# Side-chain swaps in a minibinder against an ATP-cone domain-containing protein

The target was an ATP-cone domain-containing protein, or possibly one domain of it.

Target sequence: MEQTKYVVKRRNHAHLYDERKVYGSAYAACYVVMLNHRACEKIANKVTKNITTLVHKKKTISSTEIFHHVIRELKKHNKNAAFMYETHRDIA

Starting minibinder: DLEGLSPEERKKAEVKRLKDESALATDEFRPLMEWFRRRKEKIKEALATGDSPKSKEELEKAFNPVKSVTKDITKSFVKKQKDIEKELKEALK

Modelled complex:
Amino acid sequence: MEQTKYVVKRRNHAHLYDERKVYGSAYAACYVVMLNHRACEKIANKVTKNITTLVHKKKTISSTEIFHHVIRELKKHNKNAAFMYETHRDIA
Amino acid sequence: DLEGLSPEERKKAEVKRLKDESALATDEFRPLMEWFRRRKEKIKEALATGDSPKSKEELEKAFNPVKSVTKDITKSFVKKQKDIEKELKEALK
């Protein structure tokens, strides 16, 4: 409703911030490390809320900056999920 | 949804869901552990050859936690299966 449009930069492209992408990535990282679905939902919701709040404080933010903040937020909940999230990008 | 099902039909559906969840977790755990074995070998190879877009420090950072991470994931898998087993016993009462 009163949300500012936010631009995520990746190389030479600018995209609107999509919190569902953060939620999906955080959920997947938790799921991969064998957390049950309730824990995956709880952590993904908390991570998404905190990242979205951070993005709302900025007019633009790089995808690399979001990536590092997601790692930091995931570590608060499960260090192995944070590791899998970080490593997924390294391998792909 | 379970709406419109008898209590016995709801119980059978819950039992099936739990059994399916346990089987799925088991089927995903094996390839996950194999993925870690392959990742460890790829990092070892990159460190030995120096043929990588990643620096030595980045490779070591990715390599060093693999043992502890796989140990923790195995513990989480066991806990997940134990939790499902408890729910199955409750559903079958």
């Amino acid at each position: 409703m009163e949300q500012t449009k936010y631009v995520v930069k990746r190389r030479n492209h600018a995209h609107l911030y999509d919190e569902r992408k953060v939620y999906g990535s955080a959920y997947a990282a938790c799921y991969v490390v064998m957390l049950n679905h309730r824990a995956c939902e709880k952590i993904a919701n908390k991570v998404t809320k905190n990242i979205t709040t951070l993005v709302h404080k900025k007019k633009t933010i790089s995808s690399t900056e979001i990536f590092h903040h997601v790692i930091r937020e995931l570590k608060k909940h499960n260090k192995n999920a944070a590791f899998m999230y970080e490593t997924h990008r390294d391998i792909a | 949804d379970l709406e419109g099902l008898s209590p016995e039909e709801r119980k059978k559906a819950e039992v099936k869901r739990l059994k399916d969840e346990s089987a799925l977790a088991t089927d995903e755990f094996r390839p996950l552990m194999e993925w870690f074995r392959r990742r460890k070998e790829k990092i070892k190879e990159a460190l030995a050859t120096g043929d990588s877009p990643k620096s030595k420090e980045e490779l070591e950072k990715a390599f060093n936690p693999v043992k502890s991470v796989t140990k923790d994931i195995t513990k989480s898998f066991v806990k997940k299966q134990k939790d499902i087993e408890k729910e199955l016993k409750e559903a079958l009462k």

Every complex described here was modelled, and every binding outcome is a prediction from those models rather than a measurement.

## Design 1: L32→V/D72→N

In the starting binder, L32 on helix 1 rested against target V32, while D72 on helix 2 hydrogen-bonded to target N80. The pair of swaps was computed to be unfavorable. The model could not place the binder reliably, so there were no new contacts to read, and this design alone could not separate the two swaps.

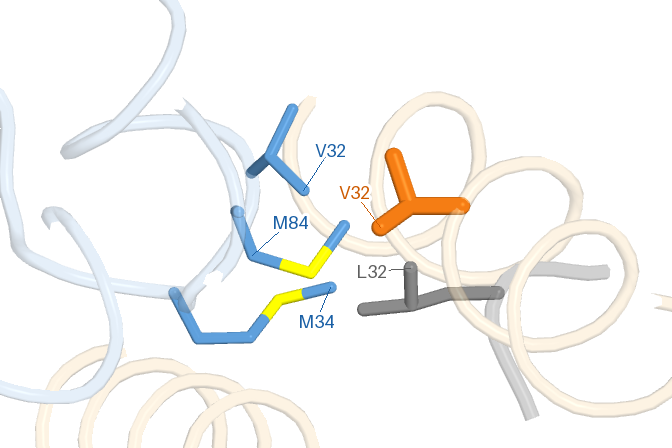
Binder L32→V, overlaid on the earlier pose near target V32, M34 and M84, with the old side chain in gray, the new one in orange and the target residues in blue. Only one of the repeated predictions is pictured each time, with dashes for its possible hydrogen bonds; the discussion ignores those that don't recur across predictions.

## Design 2: D72→N

Binder D72, the partner of target N80, was next changed by itself. Predicted affinity was lower, and the binding mode was again uncertain. Asparagine keeps the shape of aspartate but lacks its charge, which suggests that the carboxylate was the better hydrogen-bond acceptor for target N80.

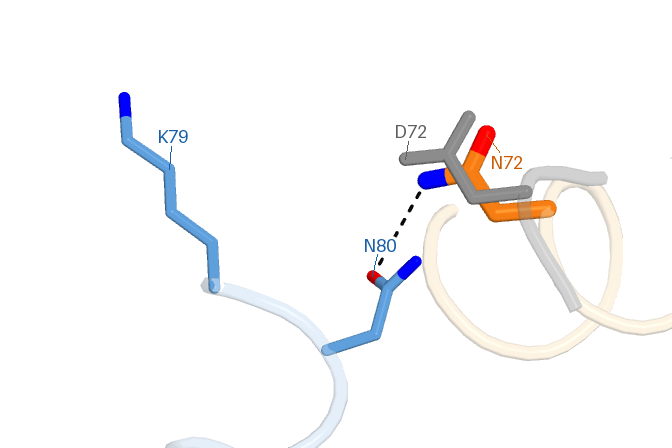
Binder D72→N with target K79 and N80.

## Design 3: F36→Q

On helix 1, F36 lay against target F83 and M84. With glutamine there, the binder was less likely to bind, by the model. No dependable complex emerged, but a polar amide is plausibly a poor substitute for an aromatic ring beside two hydrophobic side chains.

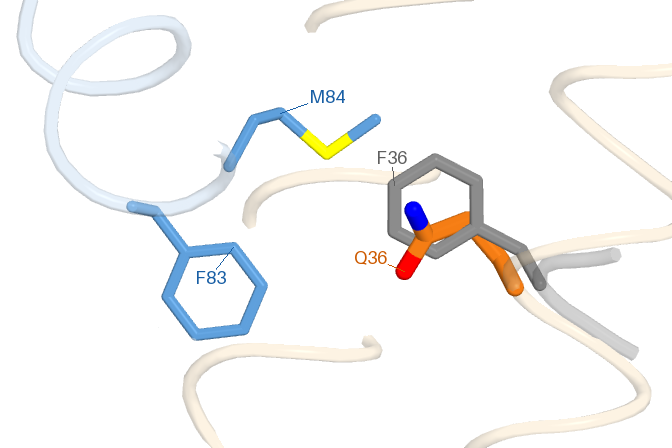
Binder F36→Q with target F83 and M84.

## Design 4: P65→T

P65, in binder helix 2, touched the ring of target F83. The modelled interface improved with threonine, and this sequence replaced the start as the working design. T65 kept the contact with target F83, although binder E28 lost its hydrogen bond to target Y31. Removing proline may have let the helix settle more comfortably, but the contacts themselves did not explain the gain.

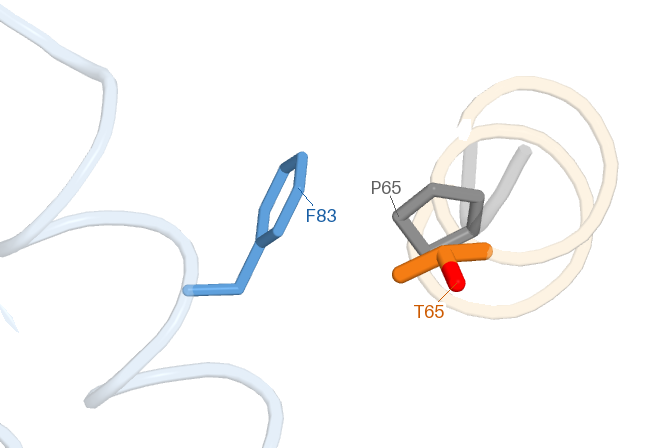
Binder P65→T beside target F83.

## Design 5: E21→N

Binder E21, on helix 1, had no lasting contact with the target. Swapping it for asparagine lowered predicted affinity and left the binder's placement unresolved. The swap removed a charge and introduced a residue less suited to helices, though no lost contact pointed to a cause.

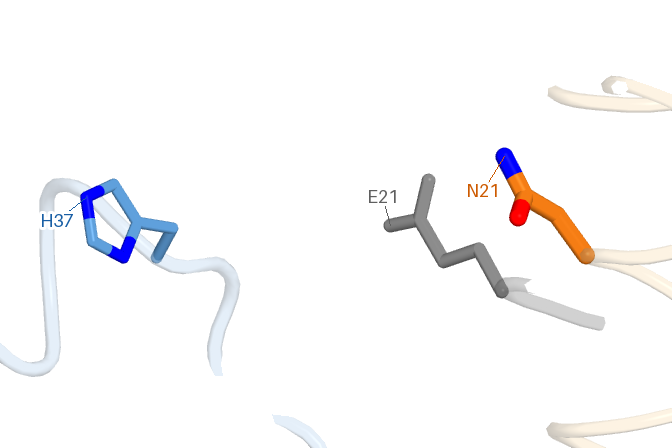
Binder E21→N near target H37.

## Design 6: E21→Q

The same unengaged glutamate was changed to glutamine, which preserves its length. This swap was computed to be unfavorable. Q21 found no regular partner, and binder E28 regained its hydrogen bond to target Y31 without rescuing the design. Taken together, the two amides suggested that merely neutralizing position 21 did not help.

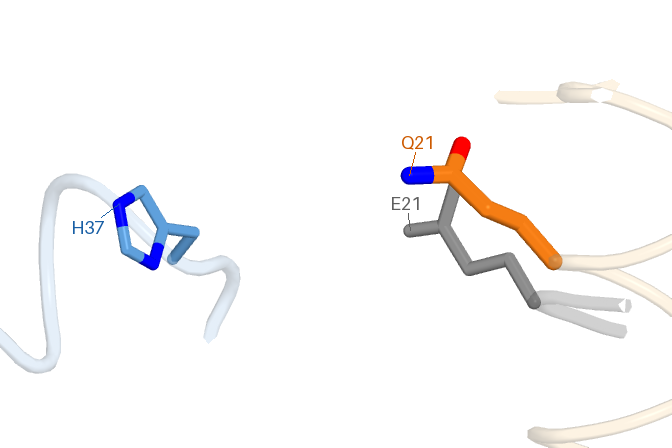
Binder E21→Q near target H37.

## Design 7: V66→Y/S76→L

Both helix 2 residues sat at the fringe of the interface, V66 grazing target F83 and S76 grazing target V33 and M34. The modelled interface deteriorated sharply, and no convincing arrangement of the two chains was found. Both swaps added bulk, so crowding was a possible cause, but neither was tested alone.

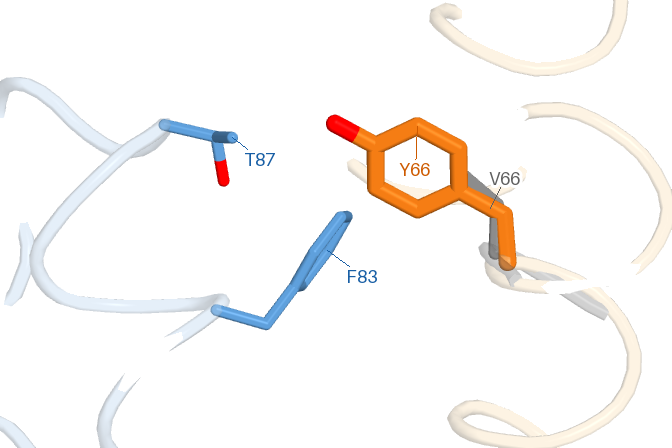
Binder V66→Y, overlaid on the earlier pose, with target F83 and T87.

## Design 8: W35→R

In the working design, W35 on helix 1 leaned on target T87 and H88. Predicted affinity was higher with arginine, and the swap was carried forward. R35 made no persistent contact with the target, so the gain had no evident source at the interface. A flexible, charged side chain may have suited this fairly polar edge better than a bulky indole.

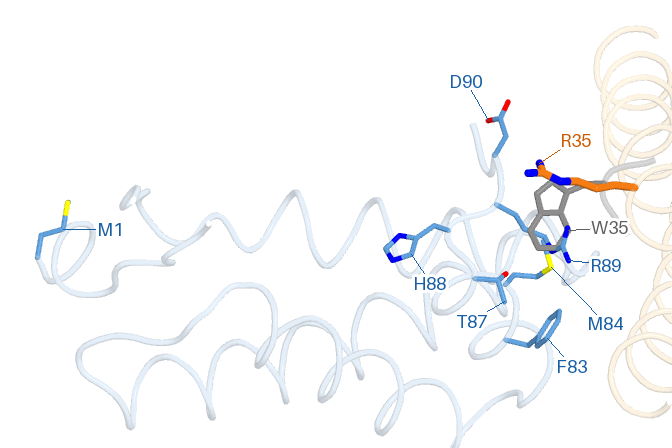
Binder W35→R with target M1, F83, M84, T87, H88, R89 and D90.

## Design 9: K80→L/K93→Q

Binder K80, on helix 2, lay against target M34, whereas the terminal K93 had no regular partner. By the model, the new sequence was more likely to bind, and both swaps entered the working design. L80 touched target N36 as well as M34, Q93 stayed free, and binder L32 lost a contact with target M84. Leucine plausibly gave the target methionine a better nonpolar neighbor than lysine had, although its contribution was not separated from that of Q93.

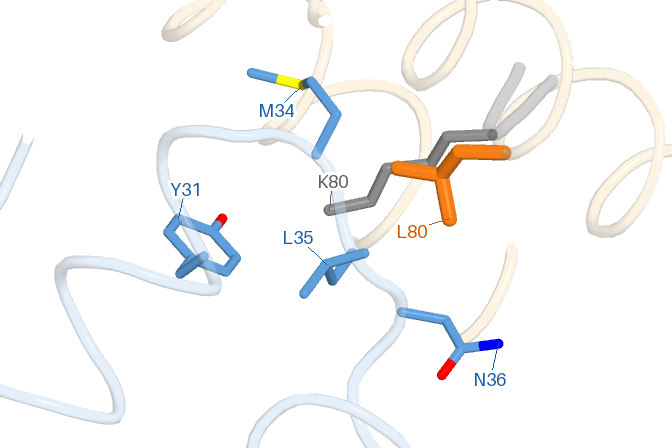
Binder K80→L with target Y31, M34, L35 and N36.

## Design 10: L24→F/R39→M

On helix 1, L24 brushed target Y31, and R39 lightly touched target F83 and D90. Together the swaps were computed to be unfavorable. F24 made fuller contact with target Y31 and binder V69 gained contact with target N80, while M39 retained only a glancing touch on target F83. Losing a positive charge near target D90 may have outweighed the added packing, but either swap could have been responsible.

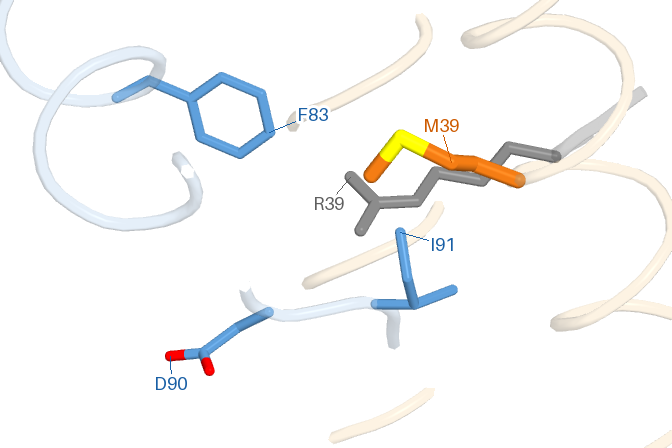
Binder R39→M with target F83, D90 and I91.

## Design 11: E21→R/L24→M

By this stage binder E21 just reached target N36 and H37, and L24 still skimmed target Y31. The modelled interface improved, making this the working design. R21 hydrogen-bonded to the backbone of target Y31 and L35 and also lay against Y31, while M24 stayed as marginal as the leucine had been.

Arginine is long and can donate hydrogen bonds to several backbone carbonyls at once, which could explain why it fared differently from the shorter asparagine and glutamine. The contacts pointed toward R21, but a contribution from M24 could not be excluded.

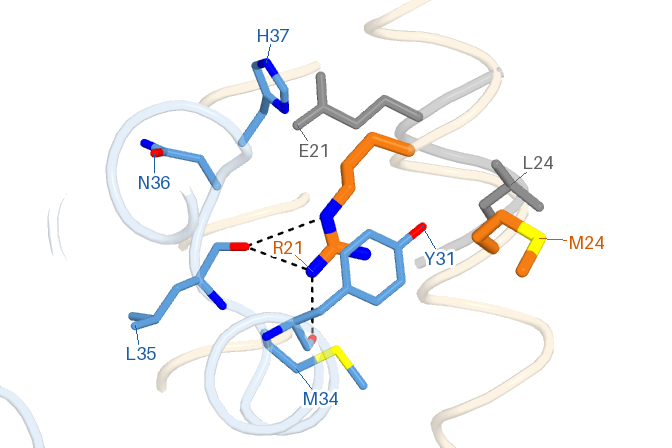
Binder E21→R/L24→M with target Y31, M34, L35, N36 and H37.

## Design 12: A25→N

Binder A25, one helical turn from R21, made slight contact with target M34. Asparagine gave a lower predicted affinity. N25 engaged that methionine no more than alanine had, and R21 lost both its backbone hydrogen bonds and its packing against target Y31. The larger polar side chain probably disturbed the close approach that the arginine needed.

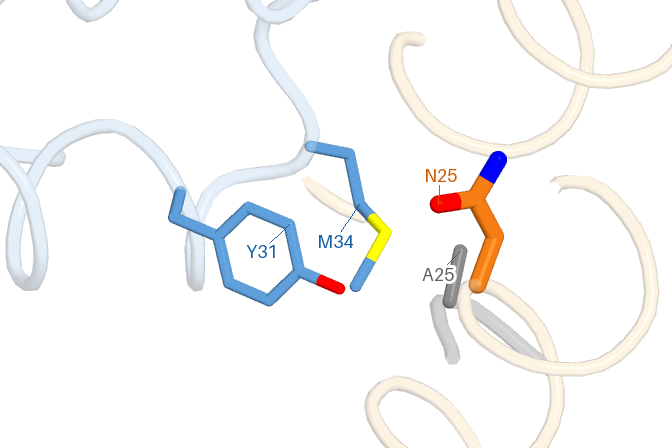
Binder A25→N with target Y31 and M34.

## Design 13: A25→S/L32→V

Binder A25 sat at the edge of target M34, and L32 now only brushed target V32 and M84. The model rated this pair far less likely to bind. S25 kept its faint contact, while binder V32 still grazed target V32 but no longer reached M84. Such small changes did not account for so large a drop. Serine and valine both favor helices less than the residues they replaced, so helix 1 may have been destabilized.

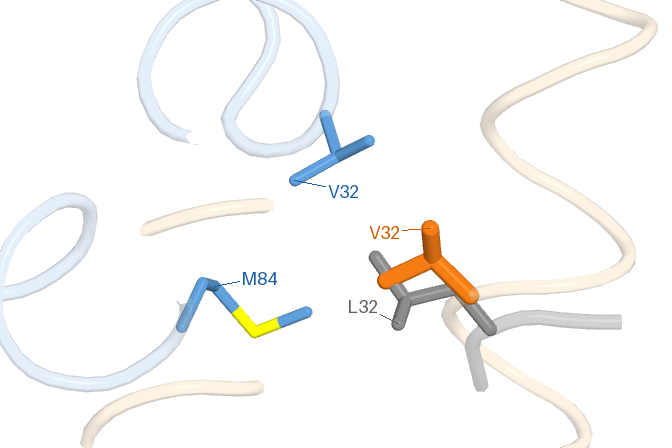
Binder L32→V with target V32 and M84.

## Design 14: R21→Y/F77→D

Binder R21 held the backbone of target Y31 and L35, and F77 on helix 2 pressed against target M34. Predicted affinity was much lower after the swaps. Y21 kept a hydrogen bond to the L35 backbone but traded target Y31 for N36 and H37, and D77 remained against M34. Elsewhere, binder R17 formed a salt bridge with target E41, and F36 gained contact with target F83.

A carboxylate against a methionine was probably costly, as was the lost hold on target Y31, though the two effects could not be separated.

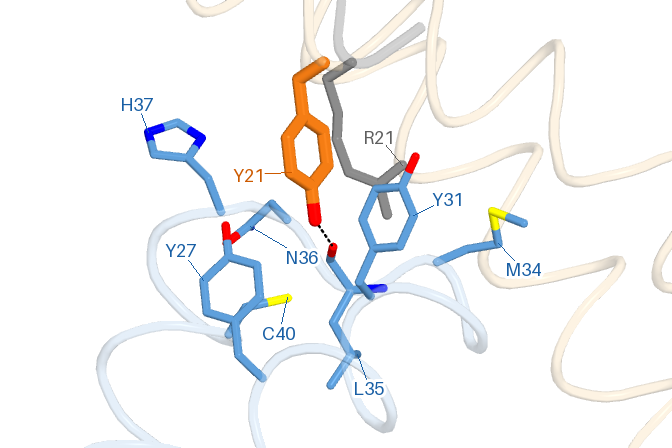
Binder R21→Y with target Y27, Y31, M34, L35, N36, H37 and C40.

## Design 15: K42→R/F77→Y

K42 on helix 1 had no consistent target partner, and binder F77 lay on target M34. Predicted affinity was essentially unchanged, so the working design was retained. R42 stayed unengaged and Y77 kept the methionine contact, consistent with either aromatic ring serving at that position.

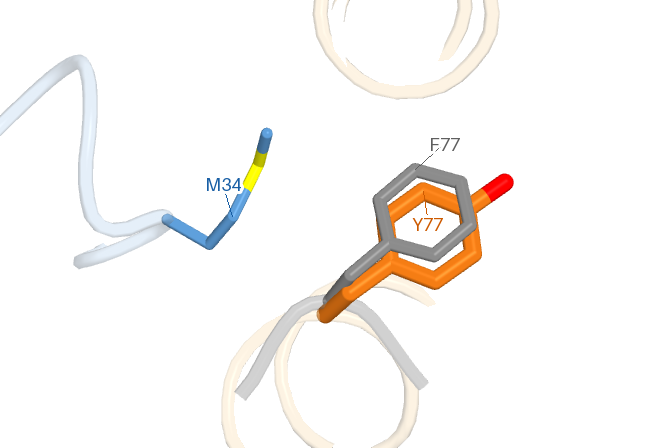
Binder F77→Y beside target M34.

## Design 16: R30→K/L32→V

On helix 1, R30 made no sustained contact, while L32 lightly touched target V32 and M84. The modelled interface deteriorated, and neither swap was kept. K30 remained free and the new valine kept both light contacts. Binder R35 even gained a hydrogen bond to target T87, and binder F36 and V69 picked up target F83 and N80, respectively, so the contacts left the loss unexplained. Every design containing L32→V had fared worse, which cast suspicion on it, but it was never tried alone.

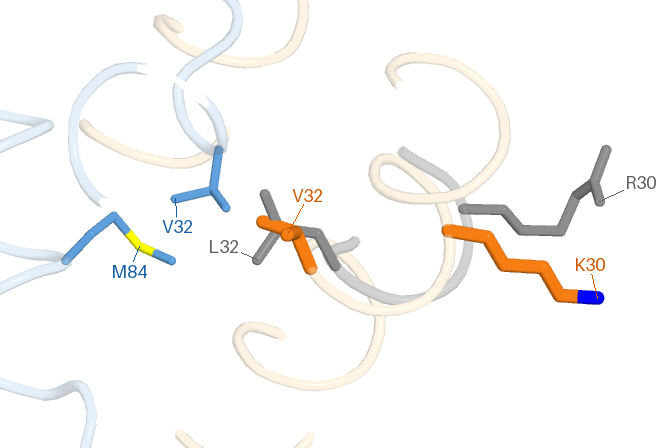
Binder L32→V/R30→K with target V32 and M84.

## The final design

Design 11 was the best overall, with a predicted affinity far higher than that of the start and a confidently modelled interface. It carried E21→R/L24→M/W35→R/P65→T/K80→L/K93→Q.

Final sequence: DLEGLSPEERKKAEVKRLKDRSAMATDEFRPLMERFRRRKEKIKEALATGDSPKSKEELEKAFNTVKSVTKDITKSFVKLQKDIEKELKEALQ

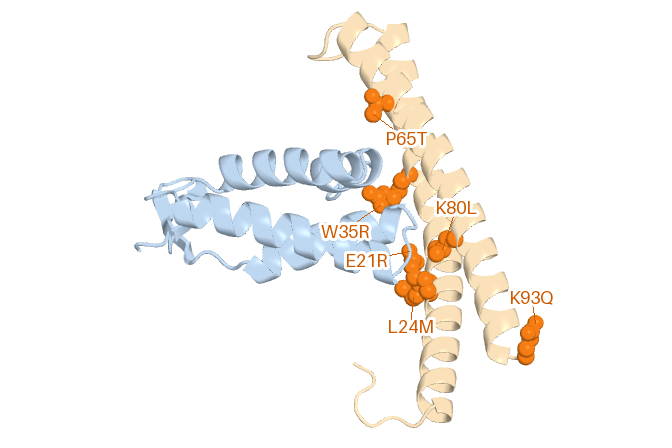
The whole final complex, with the target in pale blue, the binder in pale orange and the side chains that differ from the start as orange spheres.

## What this target wants from a binder

The predictions favored largely nonpolar cover over two target patches. Around target V33 and M34, this came from binder F29, I73, F77 and L80, with tyrosine apparently tolerated at 77. At target F83 and M84 it came from binder F36, T65 and V69, with phenylalanine preferred to glutamine at 36 and threonine to proline at 65.

The favored polar contacts were an aspartate at binder position 72 for target N80, and an arginine at 21 reaching the backbone of target Y31 and L35, with a small alanine beside it at 25. Binder E28 and R17 added packing against target Y31 and H37, respectively. At binder position 35, arginine was preferred to tryptophan even without a lasting contact.

The predictions argued against neutral amides at binder positions 21, 25, 36 and 72. Less certainly, because the swaps came in pairs, they disfavored aspartate at 77 with tyrosine at 21, added bulk at 66 and 76, phenylalanine at 24 with methionine at 39, and valine at 32. Several designs gained contacts yet lost predicted affinity, so extra contacts alone were a poor reason to keep a swap.